The target was a DUF1330 domain-containing protein from Streptomyces sp. WAC05374, possibly one domain of the full protein.

Target sequence: MVVTTSLRTSMGETYPSSGVPDDHACSAAYDAWRRPRGGPYGLISDQPSRFMKDLGMSAYVVIDLDVGNPAGFQEYVEAVTPLIEKAGARNLVVDDDCLVLEGDWRPAALVIHEFAGKEAALAFWDAPEYQPLKALRRKHSTVRVVVAEPR

Starting 64-residue minibinder: QIDLEAFAKMSPKEPRRFSLYTGAAFMETVRLEKGNPEKVEEARAFARRIREAWEKYQAEKAAQ

Co-folded model of the target and the binder:
Amino acid sequence: MVVTTSLRTSMGETYPSSGVPDDHACSAAYDAWRRPRGGPYGLISDQPSRFMKDLGMSAYVVIDLDVGNPAGFQEYVEAVTPLIEKAGARNLVVDDDCLVLEGDWRPAALVIHEFAGKEAALAFWDAPEYQPLKALRRKHSTVRVVVAEPR
Amino acid sequence: QIDLEAFAKMSPKEPRRFSLYTGAAFMETVRLEKGNPEKVEEARAFARRIREAWEKYQAEKAAQ
């Protein structure tokens, strides 16, 4: 609810700026991402994303992302979000502080999106409306990206 | 509801982290509220205000 800075705002109508124990970050947007949904959802049948994964149609787009120009990257995210939602993709991981357990790979940020299969991920990646956004992303960030399927 | 100028000035030390996580929060909000266009538009308006505050801050810093 409250937060950092003077970003305290009422929940519900706008992005809340509450609950994030942060010195200088924008807590309202961060709190929305951390949505407190730990409710006792039915363990079965009404978990759509898990149910779709059980049908064997998941693929994971794994992204090593280095944000270069923050404002330009946000412009990209605002523009690409409708396409990602239309594709039915779901963000599973955003972590800019990965714990490196072995080796010399050190992602700047690791981002993972779930798609309903490699074909869905490629359809998004190759969509004509994504191509200008892909160019915008490349202006403001650097990525290395793969698509993997679970066994 | 957010004082955008104060907000922009308070995150100059971690702008990449801030951009990454606010972008992720916007994307997740749109996914969760897709059946509620008013909430989606509120999220979009909020994201636009944040981006404008960052651009203003960067312009002021460059003028120094």

The site comprised the target's helical stretch from P70 to E85 and the neighboring V67, V94 and D96. The binder's second helix lay across it, with the third helix alongside. Nothing was measured in the lab: every structure and every effect came from computational prediction.

## Candidate 1: G23P

G23P lowered predicted affinity. The binder's G23, in the second helix, had only grazed the target's Q74 and V77, yet proline there left no reliable pose. Proline lacks a backbone NH and probably distorted the helix. The starting design remained the current lead.

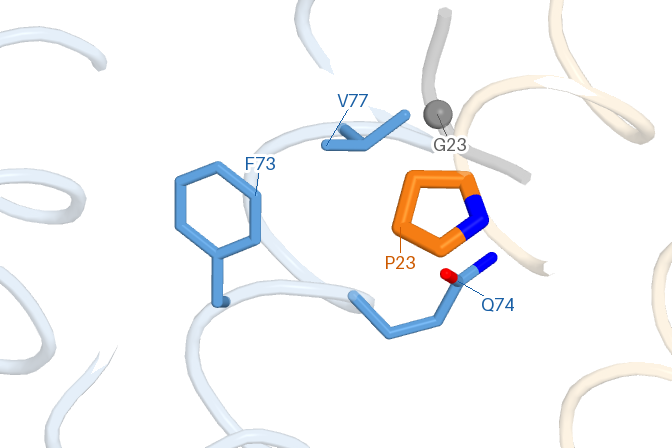
G23P beside the target's F73, Q74 and V77, with the old side chain gray, the new one orange and target residues blue. In every panel, a dashed line is a polar contact in that particular model; the text follows the consensus of the predictions, so the two can differ.

## Candidate 2: R16V+L20I

R16V+L20I underperformed badly in silico and was dropped. In the binder's second helix, R16 had rested on the target's V67 and P70, and L20 on its V94 and D96. The variant could not be placed with confidence. Both replacements are beta-branched and may have suited the helix poorly, but their effects could not be separated.

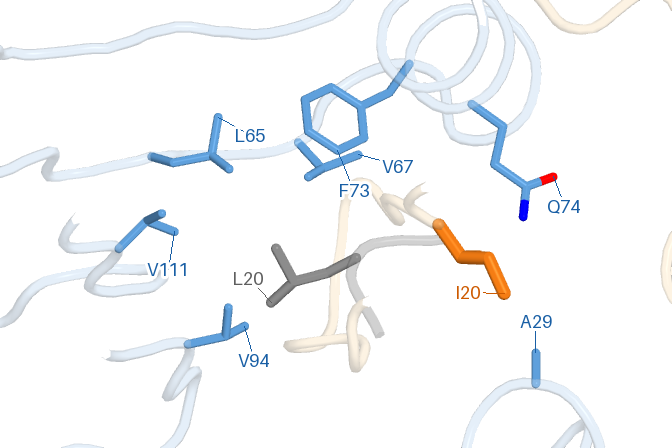
L20I, laid onto the earlier pose, near the target's V67, F73 and V94.

## Candidate 3: P15G+R31L

P15G+R31L left predicted affinity about level, so the current lead stayed. Both edits lay in the second helix. Glycine nearly gave up the proline's contact with the target's P70, while position 31 moved from the target's R90 to its I84 and E85. The binder's K34 lost its salt bridge to that glutamate, and gains and losses may have cancelled.

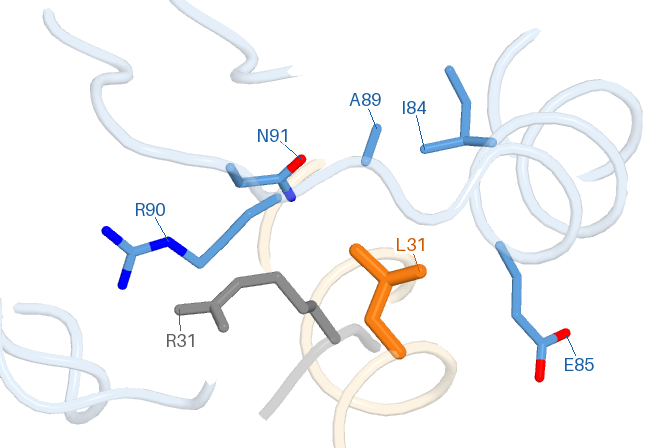
R31L near the target's I84, E85 and R90.

## Candidate 4: L20K

L20K was strongly disfavored by the calculation and was discarded. The binder's leucine had lain against the target's V94 and D96, and with lysine no dependable pose emerged. Despite the nearby aspartate, this spot apparently needed a hydrophobic side chain, perhaps because burying a charge beside the valine was costly.

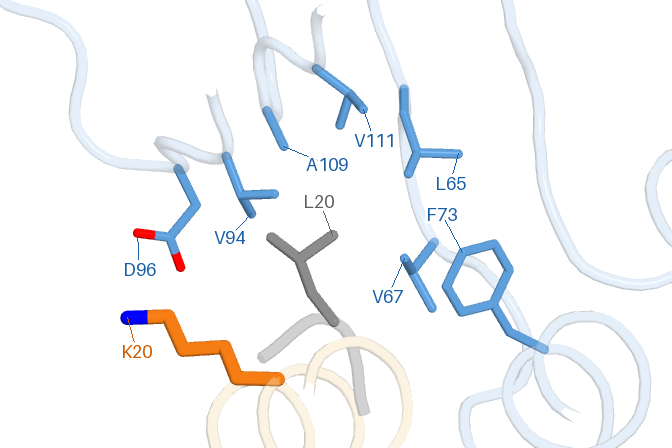
L20K, laid onto the earlier pose, near the target's V67, F73, V94 and D96.

## Candidate 5: T22Q+W54L

T22Q+W54L came out far ahead in the prediction and became the current lead. In the second helix, glutamine replaced the threonine's hydrogen bond to the target's Q74 with simple packing. In the third, leucine kept the tryptophan's contacts with the target's P70 and A71 and added Q74.

The pose shifted, and the binder's Q58 formed hydrogen bonds to the target's N69 and the backbone of A71. The smaller leucine may have let the helix settle closer, though neither edit was tested alone.

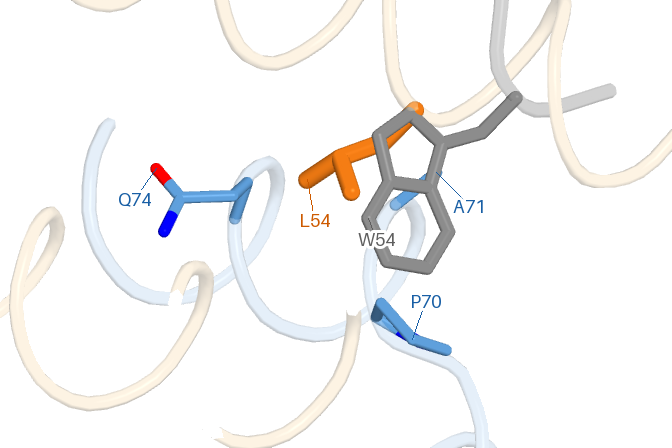
W54L against the target's P70, A71 and Q74.

## Candidate 6: F7Y+A47P

With F7Y+A47P, predicted affinity fell sharply, and neither edit was kept. In the first helix, tyrosine reached the target's A25 and C26, where phenylalanine had no stable contact. In the third, proline lost the alanine's packing on the target's E78 and only brushed Q74.

The binder's R48 gained a salt bridge to the target's E78, but its R51 lost one, along with contacts to the target's Q74 and E75. Helix distortion by proline was a plausible cause, although not an isolated one.

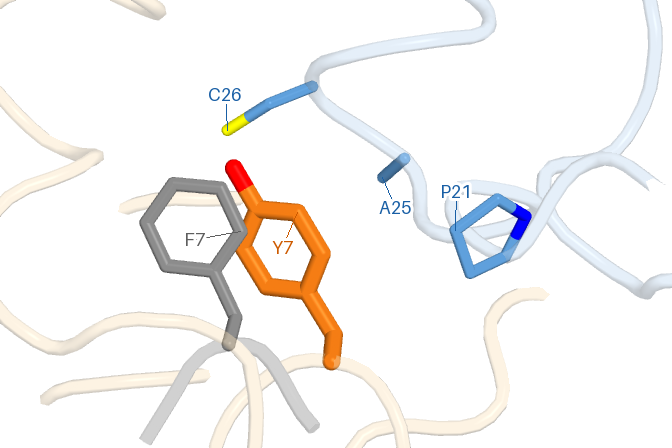
F7Y near the target's P21, A25 and C26.

## Candidate 7: M10D

M10D was computed to be highly unfavorable and was rejected. The binder's M10 sat in a loop without a persistent target contact, yet aspartate left the pose unresolved. The contacts did not explain this; the methionine may have supported the binder's own fold.

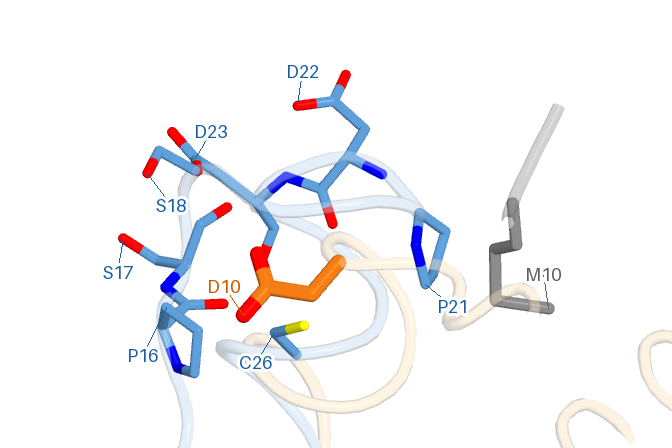
M10D, laid onto the earlier pose, near the target's P21, D22 and D23.

## Candidate 8: A47L

A47L outperformed the current lead in silico and replaced it. Alanine in the third helix had touched only the target's E78, whereas leucine spanned Q74 and E78. As the pose adjusted, the binder's R44 formed a salt bridge with that glutamate and its R48 packed against it. Leucine probably covered the aliphatic parts of these polar target side chains while, unlike proline, supporting the helix.

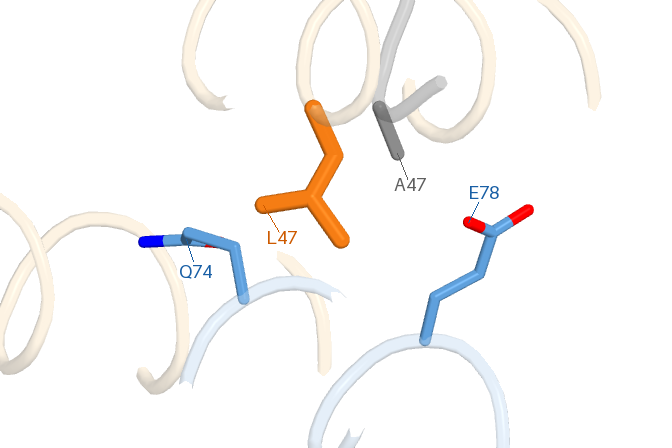
A47L against the target's Q74 and E78.

## Candidate 9: Y57V

Y57V came out behind in the prediction and was set aside. Neither residue at this third-helix position held a lasting target contact, but the binder shifted and its S19 lost a hydrogen bond to the target's Q74. The effect was presumably indirect, perhaps through packing between the binder's helices.

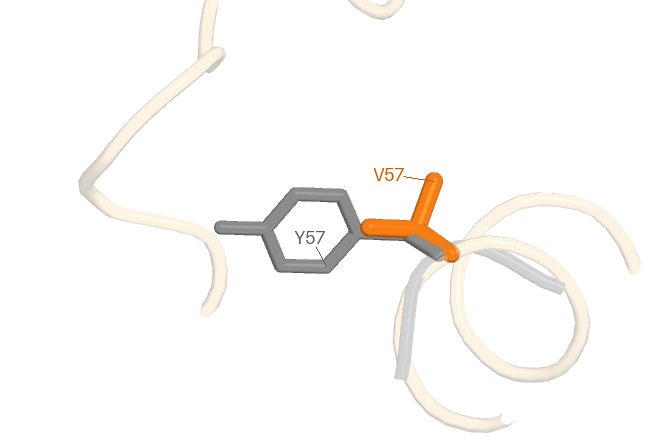
Y57V, with no target residue close enough to be drawn.

## Candidate 10: P15L

Predicted affinity rose with P15L, which was carried into the current lead. Early in the second helix, proline had packed against the target's P70, while leucine scarcely reached it. The gains lay elsewhere: the binder's R16 met the target's G68, and its L20 met V67 and F73, although the binder's Q58 left the target's P70.

Leucine may have helped the helix reseat. Simply removing proline seemed an incomplete explanation, since glycine, tested alongside R31L, had brought no gain.

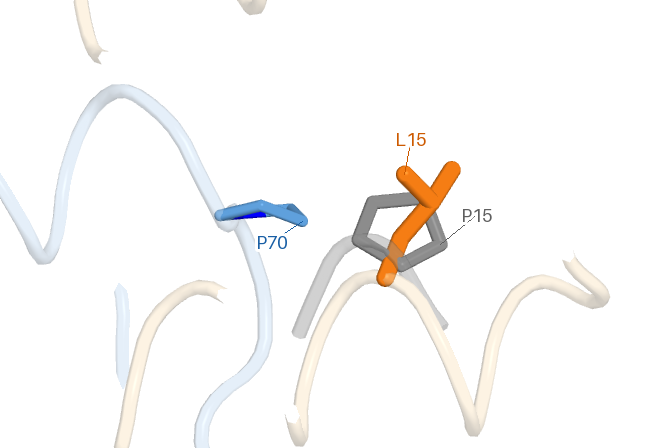
P15L near the target's P70, with the old binder laid onto the new pose.

## Candidate 11: Q22M+R51L

The calculation disfavored Q22M+R51L, and the current lead stood. Methionine packed on the target's A29 and Q74, where glutamine had made only glancing contacts. Leucine at 51 retained the target's A71 and E75 but lost Q74 and the salt bridge to E78.

The binder's S19 also lost its hydrogen bonds to the target's Q74, and the binder's E55 approached the like-charged target E75. Removing a positive charge from this acidic face probably hurt, though the methionine may have contributed.

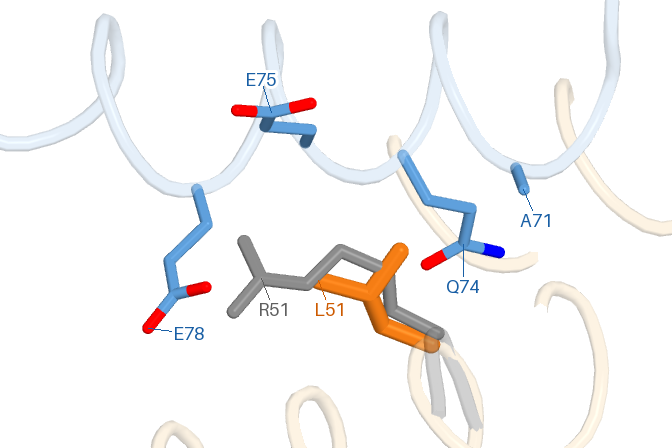
R51L near the target's A71, Q74, E75 and E78, with the old binder laid onto the new pose.

## Candidate 12: S19M

S19M underperformed in silico and was not retained. Serine in the second helix had hydrogen-bonded to the target's Q74 and the backbone of P70, whereas methionine merely packed on both. The binder's R16 and L20 also lost interactions with the target's V67. A small hydroxyl group apparently fitted here better than a long nonpolar chain.

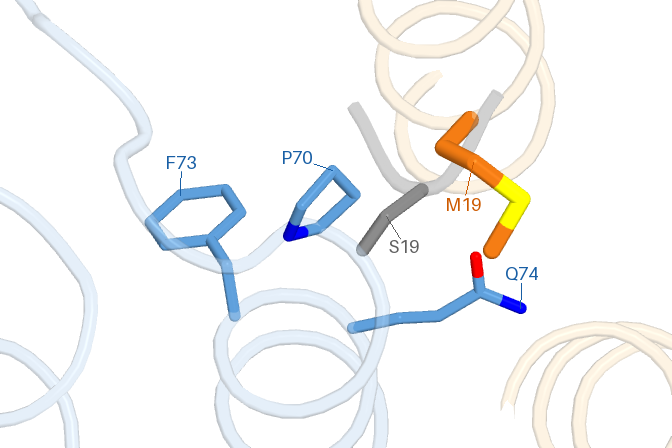
S19M beside the target's P70, F73 and Q74.

## Candidate 13: I50V

I50V made no clear difference to predicted affinity and was not adopted. Both side chains, in the third helix, only skimmed the target's Q74. The binder's L47 slipped off that glutamine without evident cost, so this marginal position seemed to tolerate a little trimming.

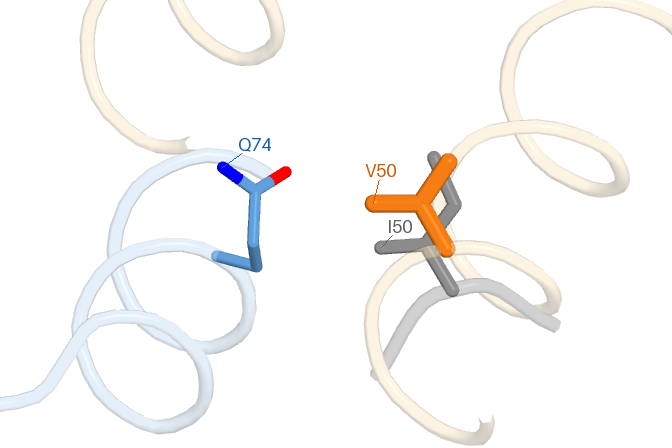
I50V near the target's Q74.

## Candidate 14: R16L+R49N

R16L+R49N was computed to be unfavorable, leaving the current lead in place. Leucine still touched the target's V67 but lost the arginine's hydrogen bond to its backbone and the contact with G68. The binder's S19 came away from the target's P70, and its L20 from V67. Position 49, in the third helix, had no consistent target contact either way, making R16L the likelier, though unproven, cause.

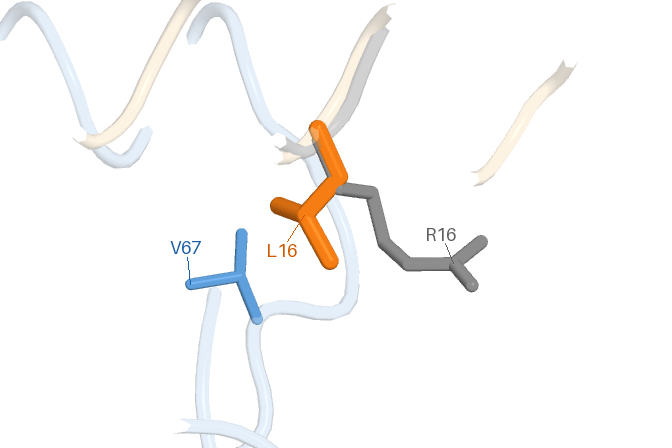
R16L beside the target's V67, with the old binder laid onto the new pose.

## Candidate 15: R17T+R31I

R17T+R31I finished roughly even in the prediction and was not carried forward. In the second helix, threonine replaced the arginine's salt bridge to the target's D96 with a hydrogen bond. Isoleucine kept contact with the target's E85 and removed a positive charge from beside its R90. Either both positions were tolerant or the edits offset each other.

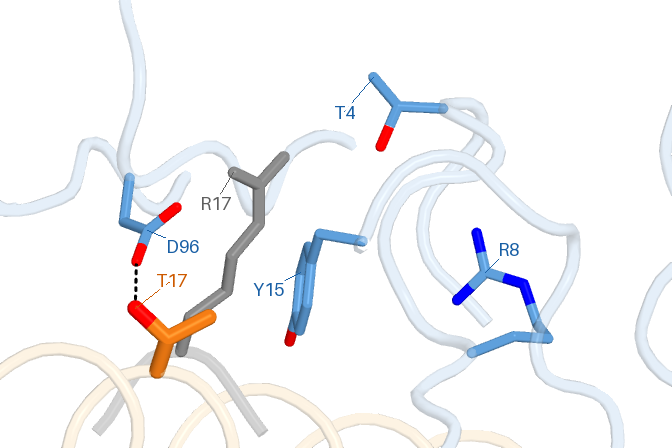
R17T near the target's T4, R8, Y15 and D96.

## Candidate 16: R16F

Predicted affinity fell with R16F, which was discarded. Phenylalanine packed on the target's D66, V67, A108 and A109 but lost the hydrogen bond to the V67 backbone. The binder's L20 moved off the target's V67 and F73 toward A109. Broader packing apparently could not replace arginine's polar anchor, consistent with the paired valine and leucine variants.

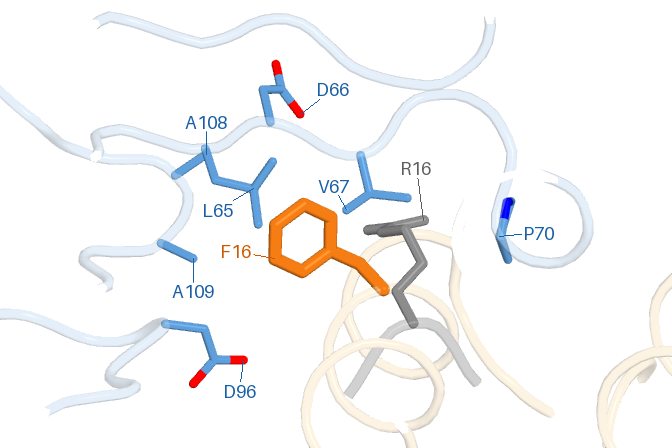
R16F near the target's D66, V67, A108 and A109.

## The resulting design

The best design combined P15L, T22Q, A47L and W54L. It came out far ahead of the start in the prediction, with a confidently modelled interface.

Final sequence: QIDLEAFAKMSPKELRRFSLYQGAAFMETVRLEKGNPEKVEEARAFLRRIREALEKYQAEKAAQ

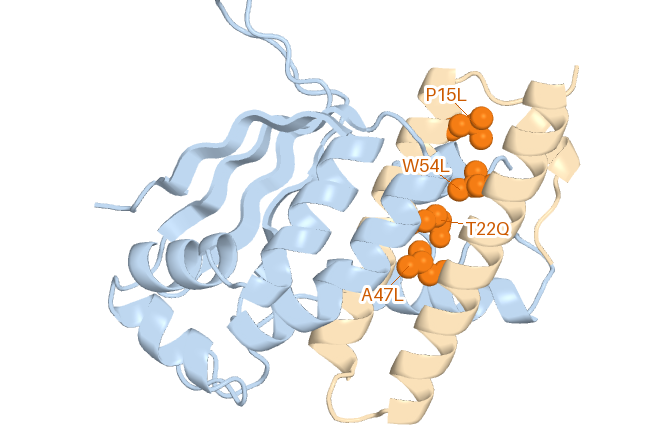
The final complex, with the target pale blue, the binder pale orange and the side chains that differ from the start as orange spheres.

On the binder's second helix, the predictions favored arginine at 16 to bond with the target's V67 backbone, serine at 19 for its P70 and Q74, and leucine at 20 against its V67, F73 and V94. Leucine at 15 appeared to help indirectly. The binder's Y21 bonded to the target's V94 and D96, and its F26, M27 and V30 covered the target's T81, though none of these was varied.

On the third helix, they favored leucine at 47 over the target's Q74 and E78 and, together with glutamine at 22, leucine at 54 over its P70 and A71. The binder's R44, R48 and R51 complemented the target's E78, while its Q58 bonded near the target's N69. Binder positions 17, 31 and 50 looked more forgiving.

The predictions argued against proline within the interface helices, charge at 20, and trading the polar contacts at 16, 19 and probably 51 for hydrophobic packing. They also favored keeping the binder's M10 and Y57, even though neither steadily touched the target.